Q: The target is a flavodoxin-like domain-containing protein from Thermococcus, possibly just one domain of it: MKACVIYATRRGSTKRVAEVIAEELKRMNVEVRLMDVNENPPVEDCDLLILGAPVYYERPLPEIRRFIEFHNGLRGKKVALFILCIAEKFGNAGRCYTERRYLRLMVEPIAGEVVAQKVFEGWIFKENPKTIEEARDWARRLFRLLRREKT

The starting binder is a nanobody, numbered sequentially rather than by an antibody scheme: EVQLQASGGGFVQPGGSLRLSCAASGATFSNGAMGWFRQAPGKEREFVSAIFLDDDNIHYYADSVKGRFTISRDNSKNTVYLQMNSLRAEDTATYYCAWKDFYYPTDEGVYWGQGTQVTVSS

Computed backbone of the complex, before any changes:
């Protein structure tokens, strides 16, 4: 079982969350490839693709969409998606609607099977320990989904 | 050595305006963010505003200051500004500037300046 964690990042927080997810999966004896999307990572040997991007200018970084399209929508692949959003930008009242729209922009080009989606609270200055713990929990959930299908 | 110097605080009546400055030395600001936090007596330090140093169209404000405060930067002087308009008594605090080096995605890359006092009272 090979998981491929592929991220777009500008300011490092998405890379940090991707590292946490990869580390937690490795602890559970999953083979993991962790790569920046700009390195044009191969996808053919991935049993699960985990794609992550931060939100800037009201959309996930476009490198992730371009990567999905380059690989024919990741047809035949299982895909998990996450985004990082900074909560201060939107206030509590509009948060759920806006976050669903951002996730939809990542889902739209995918021809594979989307098996999980997650929104994490991003940060600028200080790493958010709640976000880090949620990333570990989400990685454990992804592992359980993968194990269920192997039996 | 990174050093941040905040200035421009003072005493002002409600409805007034102040402009804070934060000058930085000892670093190149090509990949990071600068911003403002504040701390009133007996309260925790809270986020006010931030701007990315490589894209001045990416900026953030706490809900309590949106529409009243404007953050801006001058990279030629390694300085960020906070224009504070329509000041209220609850804006009274020590204001701290901060710089984040995105090379260090954890807390290691955060640098704090000394504070400047803002007092809003009749």

Where do they meet?

A: Mostly on target loops, which present Arg10 and Arg11, Tyr56 and Tyr57, a stretch around Ile86 and Phe90, and the run from Ile124 to Glu127. The nanobody faces them with its CDR2 and CDR3 loops and part of its framework. All structures and outcomes here come from computation, not from an assay. Each step is compared with the working design, the best so far.

Q: What happens with Asp55Gln, Ala98Ile and Lys100Met in the binder?

A: They are predicted to bind worse. Originally Asp55 hydrogen-bonds to the target's Tyr57, while Ala98 and Lys100 lie against its Phe125. The variant has no reliable placement, so its contacts are unknown. Isoleucine may crowd Phe125, but no substitution can be singled out.

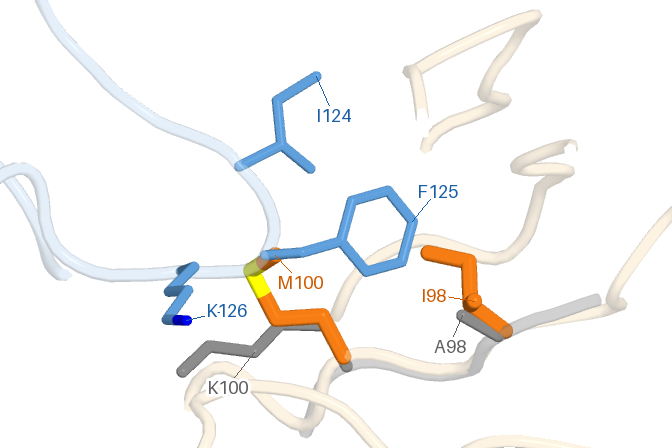
Lys100Met and Ala98Ile, overlaid on the earlier pose near Phe125, with old side chains gray, new ones orange and target residues blue. In every panel, a dashed line is a polar contact in that particular model; the text goes by what most predictions agree on, which may be fewer bonds.

Q: How about Phe52Leu, Ile58Val and Phe102Tyr?

A: Predicted binding is worse, with no dependable pose. In the working design, Phe52 meets the target's Arg11, Tyr56 and Ile124, Ile58 meets Tyr56 and Tyr57, and Phe102 meets Arg11 and Ile124. Smaller side chains at 52 and 58 might leave gaps, though the effects are entangled.

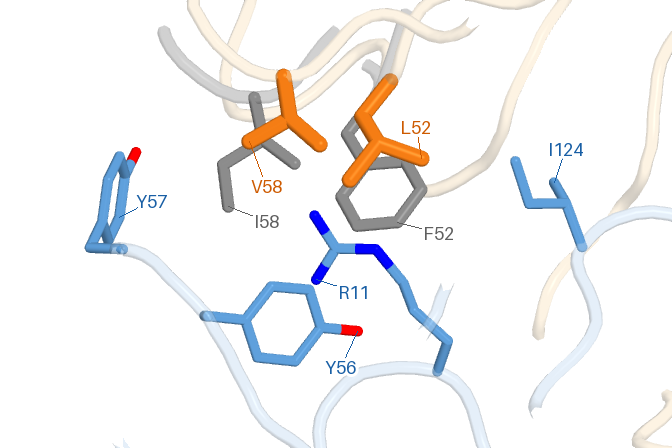
Phe52Leu and Ile58Val beside Arg11, Tyr56, Tyr57 and Ile124.

Q: And Phe52Asp with Asp107Lys?

A: This pair is expected to bind worse, and its position is uncertain. Phe52 loses its ring, while Asp107, which rests on the target's Lys126 and hydrogen-bonds to the Glu127 backbone, reverses charge. Lysine beside Lys126 could be repelled.

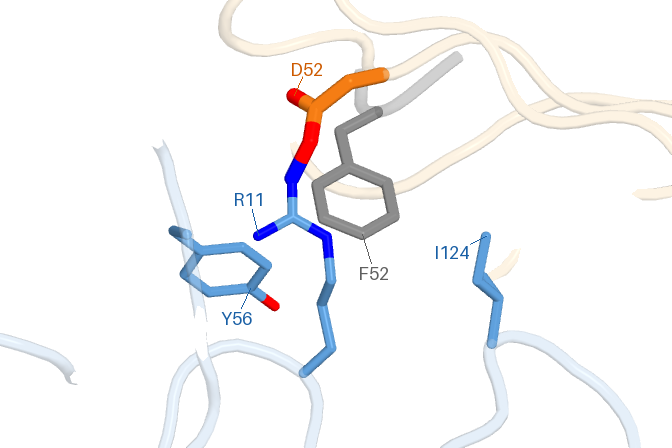
Phe52Asp with Arg11, Tyr56 and Ile124.

Q: What does Ile58Tyr do alone?

A: It is predicted to bind worse. Isoleucine fits against the target's Tyr56 and Tyr57, whereas the variant finds no convincing arrangement. Aromatic neighbors evidently do not guarantee room for another ring.

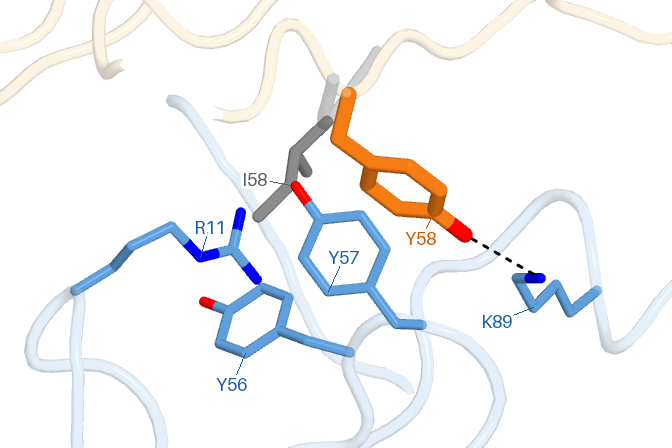
Ile58Tyr among Arg11, Tyr56, Tyr57 and Lys89.

Q: What about Phe52Glu with Phe102Trp?

A: The prediction is worse binding, without a trustworthy pose. Both phenylalanines touch the target's Arg11 and Ile124. Glutamate complements arginine's charge but offers no flat face for packing, and tryptophan may be too bulky; either could be responsible.

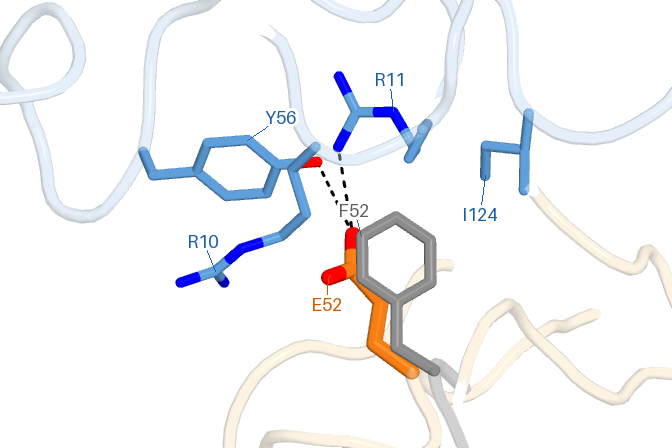
Phe52Glu near Arg10, Arg11, Tyr56 and Ile124.

Q: And Ile58Val by itself?

A: Modelled binding is worse, and the binder cannot be placed with confidence. Valine is just one carbon smaller than the isoleucine touching the target's Tyr56 and Tyr57. Since tyrosine also fares worse, this spot seems to need a particular shape.

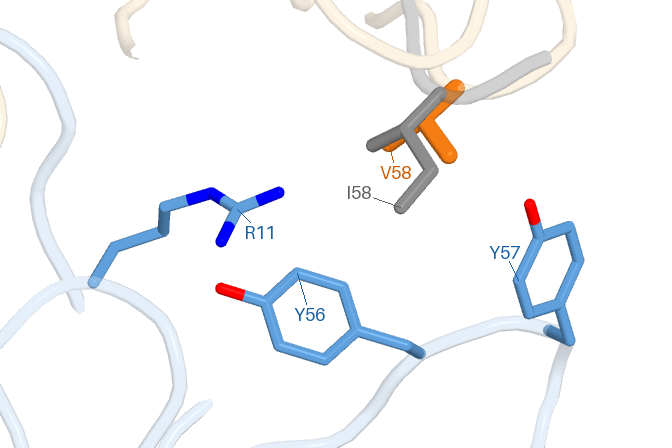
Ile58Val next to Arg11, Tyr56 and Tyr57.

Q: How do Gly35Asp and Asp107Ser fare?

A: They are predicted to bind worse, with the pose unresolved. Gly35, in CDR1, only grazes the target's Phe125, so aspartate could push a charge against that ring. Serine may also be too short to keep Asp107's hold on Lys126 and Glu127.

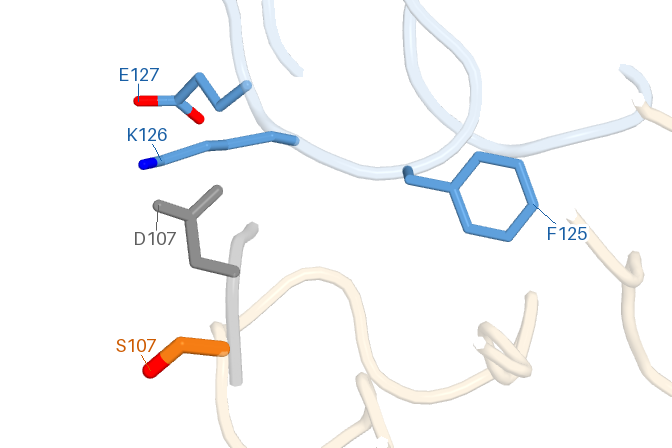
Asp107Ser, overlaid on the earlier pose, with Phe125, Lys126 and Glu127.

Q: What comes of Phe52Asp with Lys100Tyr?

A: Worse binding is predicted, and no credible complex emerges. Besides removing Phe52's ring from the target's Arg11 and Tyr56, this puts a rigid ring where flexible Lys100 lies along Phe125. Either might spoil the fit.

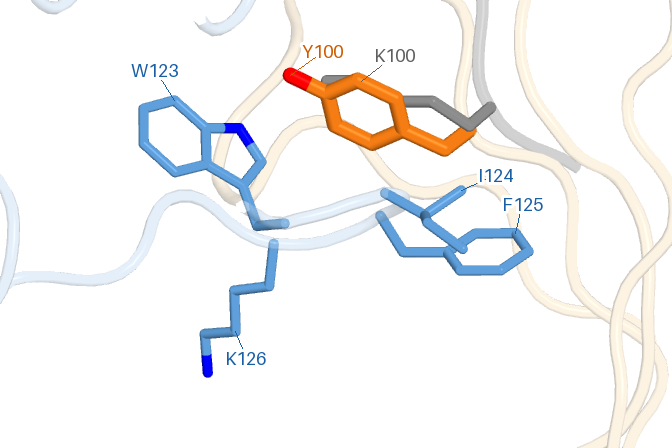
Lys100Tyr, overlaid on the earlier pose, beside Trp123, Ile124, Phe125 and Lys126.

Q: And Ala33Asp with Asp55Asn?

A: These are computed to bind worse, with no firm placement, so the start remains the working design. Ala33 brushes the target's Ile124 and Phe125, nonpolar company for a carboxylate. Asparagine can still hydrogen-bond, but uncharged it may hold Tyr57 less well than Asp55 does.

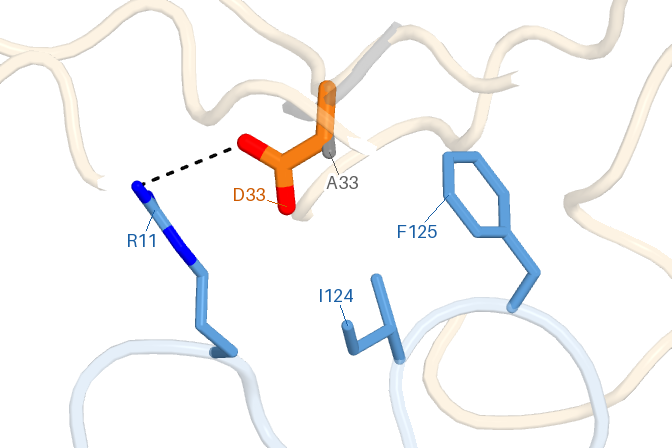
Ala33Asp near Arg11, Ile124 and Phe125.

Q: What does Phe102Tyr do on its own?

A: It is predicted to bind better and enters the working design. The ring stays on the target's Arg11 and trades packing on Ile124 for a hydrogen bond to that residue's backbone, presumably through the added hydroxyl. The binder's Ala50 also replaces Phe52 against Ile124. Its companions apparently masked this benefit in the second step.

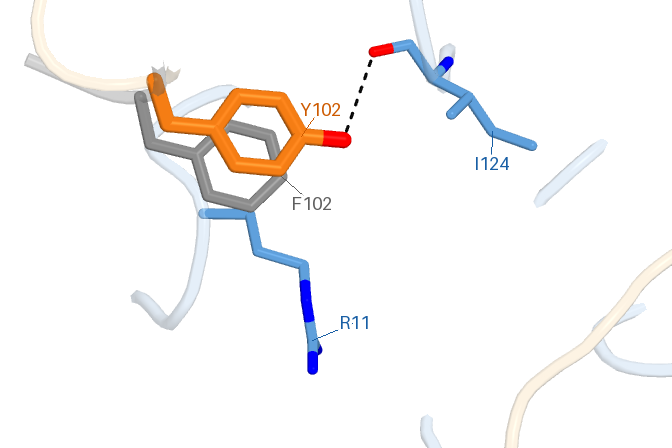
Phe102Tyr with Arg11 and Ile124.

Q: What about Thr28Ile, Phe52Tyr and Trp99Phe?

A: Predicted binding is better, and all three are kept. Tyr52 preserves the ring contacts with the target's Arg11 and Tyr56, position 28 stays off the target, and position 99 still only skims Phe125. Framework Phe47 gains contact with Ile124, which may help, but the credit cannot be divided.

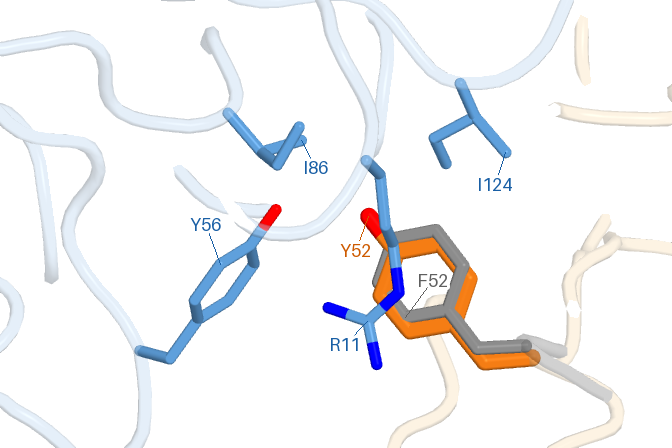
Phe52Tyr among Arg11, Tyr56, Ile86 and Ile124.

Q: And the binder's Asp56Pro and Asp101Asn?

A: The pair is expected to bind better and is carried forward. In the preceding design, Asp56 forms salt bridges with the target's Arg10 and Arg11, and touches Tyr57, hydrogen-bonding to it through the backbone. Proline keeps none of this, and position 101 has no lasting contact either way. Contacts do not explain the gain; proline might stiffen CDR2.

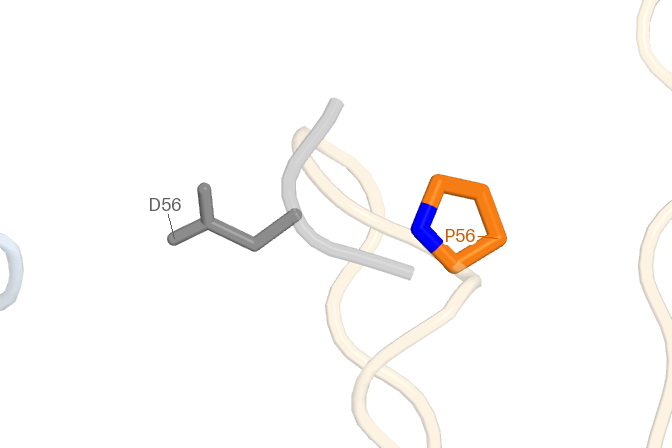
Asp56Pro, with the old binder overlaid on the new pose and no target residue close enough to draw.

Q: How do Ala33Ser, Phe99Val and Asp107Ser compare?

A: They are predicted to bind worse. Positions 33 and 99 keep their light contacts, but Ser107 lets go of the target's Lys126 and Glu127, and Tyr102 loses its hydrogen bond to Ile124. A loosened CDR3 is plausible, though Asp107Ser is not isolated.

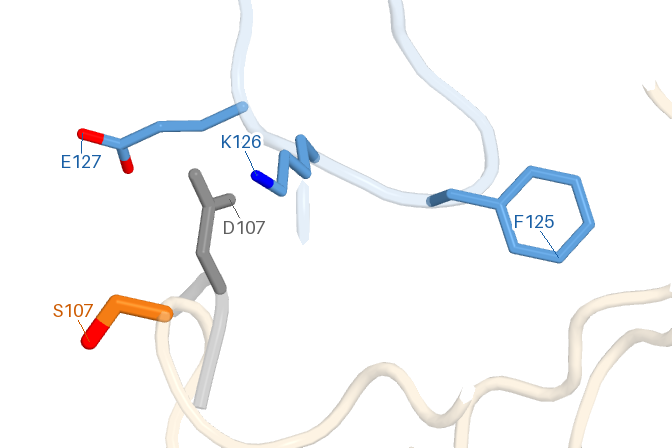
Asp107Ser beside Phe125, Lys126 and Glu127.

Q: What happens with Phe29Thr and Gly32Ala?

A: Modelled binding is better, and both join the working design. Neither CDR1 position consistently touches the target before or after, so contacts give no explanation. An effect on loop shape is possible.

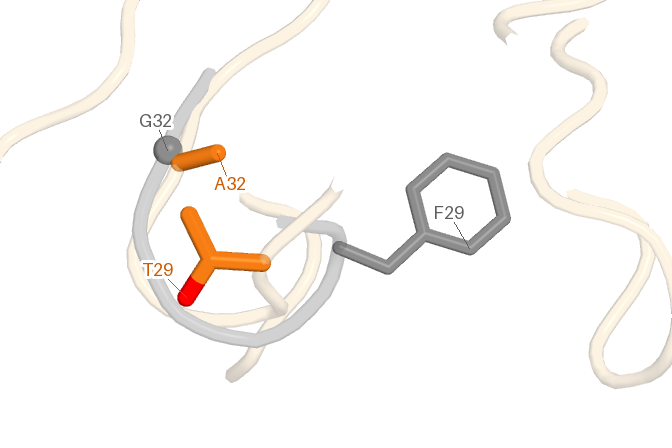
Phe29Thr and Gly32Ala, with no target residue near enough to show.

Q: And Tyr52Phe, Ile58Thr and Tyr103Ser?

A: The prediction is worse binding. Phe52 keeps the same target partners and position 103 has none, but Thr58 leaves Tyr56 and hardly reaches Tyr57. Framework Phe47 loses the target's Phe90, while Asp63 picks up Lys89. The smaller, polar threonine is a likely contributor, given the other results at 58.

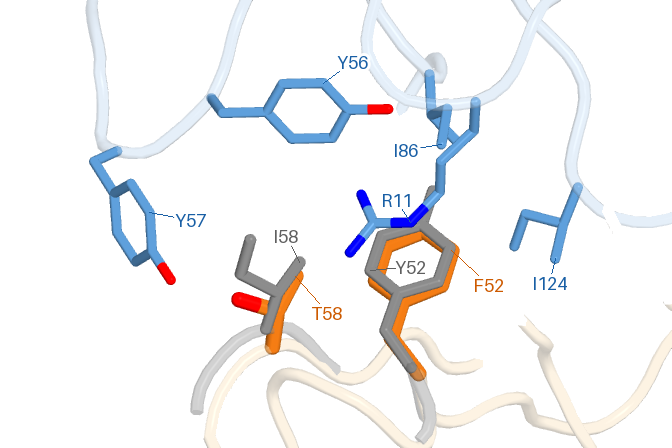
Tyr52Phe and Ile58Thr with Arg11, Tyr56, Tyr57, Ile86 and Ile124.

Q: What about Ile58Met with Lys100Leu?

A: They are predicted to bind far worse, with no reliable pose. Both new side chains are hydrophobic, but their shapes differ: methionine lacks the branch of Ile58, which sits on the target's tyrosines, and leucine lacks the reach of Lys100 along Phe125. Either mismatch could matter.

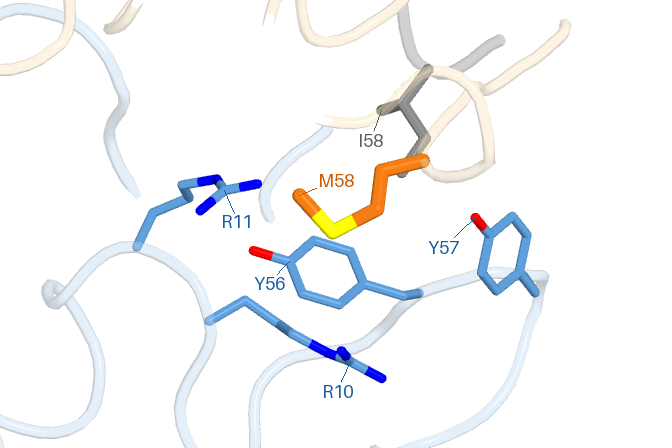
Ile58Met near Arg10, Arg11, Tyr56 and Tyr57.

Q: How do Asp55Ile and Asn57Val in the binder fare?

A: Far worse binding is expected. Ile55 still touches the target's Tyr57 but cannot make aspartate's hydrogen bond, and Val57 loses asparagine's faint contact with it. Ile58 also leaves Tyr57 and Phe47 leaves Ile124. A new salt bridge from Asp63 to the target's Lys89 apparently cannot compensate.

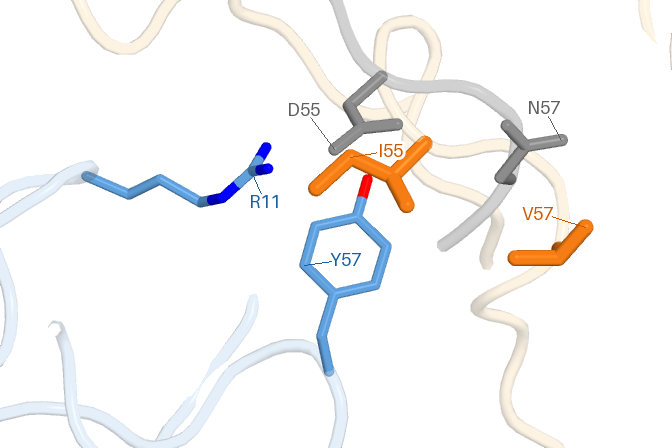
Asp55Ile and Asn57Val beside Arg11 and Tyr57.

Q: And Tyr52Asp alone?

A: It is predicted to bind far worse. Aspartate forms a salt bridge with the target's Arg11 but gives up the ring's packing on Arg11 and Tyr56. The binder's Ala33, Phe47 and Asp55 lose packing on Phe125, Phe90 and Tyr57 respectively, although Asp63 gains Lys89. The ring seems to support the wider interface in a way charge cannot.

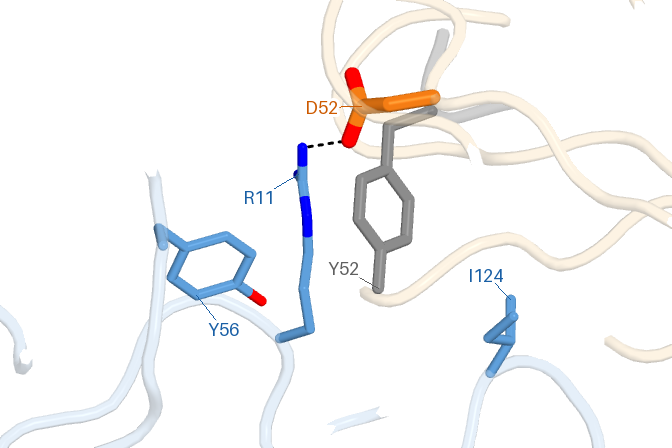
Tyr52Asp with Arg11, Tyr56 and Ile124.

Q: Which design comes out best overall?

A: The one carrying Thr28Ile, Phe29Thr, Gly32Ala, Phe52Tyr, Asp56Pro, Trp99Phe, Asp101Asn and Phe102Tyr. It is predicted to bind far better than the start, with a confidently modelled interface: EVQLQASGGGFVQPGGSLRLSCAASGAITSNAAMGWFRQAPGKEREFVSAIYLDDPNIHYYADSVKGRFTISRDNSKNTVYLQMNSLRAEDTATYYCAFKNYYYPTDEGVYWGQGTQVTVSS

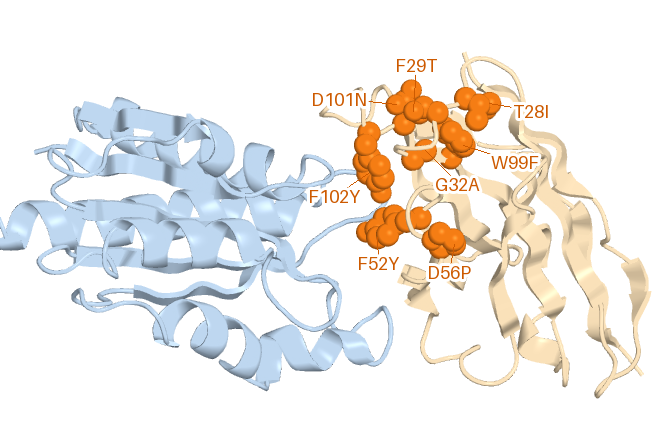
The whole final complex, with the target pale blue, the binder pale orange and side chains that differ from the start as orange spheres.

Q: So what does this target want from a binder?

A: The predictions favor aromatic rings against its Arg11: one at binder position 52, also covering Tyr56, and tyrosine at 102, hydrogen-bonding to the Ile124 backbone. The latter is the only gain traced to a single substitution. The target's Tyr56 and Tyr57 suit isoleucine at 58, with Asp55 as a hydrogen-bond partner for Tyr57.

The target's Phe125 nestles among the binder's small Ala33, Ala50 and Ala98, together with Phe37 and Lys100. Framework Phe47 and Tyr60 cover the nonpolar Ile86, Phe90 and Ile124, and Asp107 holds Lys126 and the Glu127 backbone.

The predictions argue against exchanging the ring at 52 for an acid, even one that gains a salt bridge, and against resizing Ile58. Less certainly, since these changes come only in combinations, they disfavor added bulk or acidic groups around Phe125 and replacing Asp55, Lys100 or Asp107.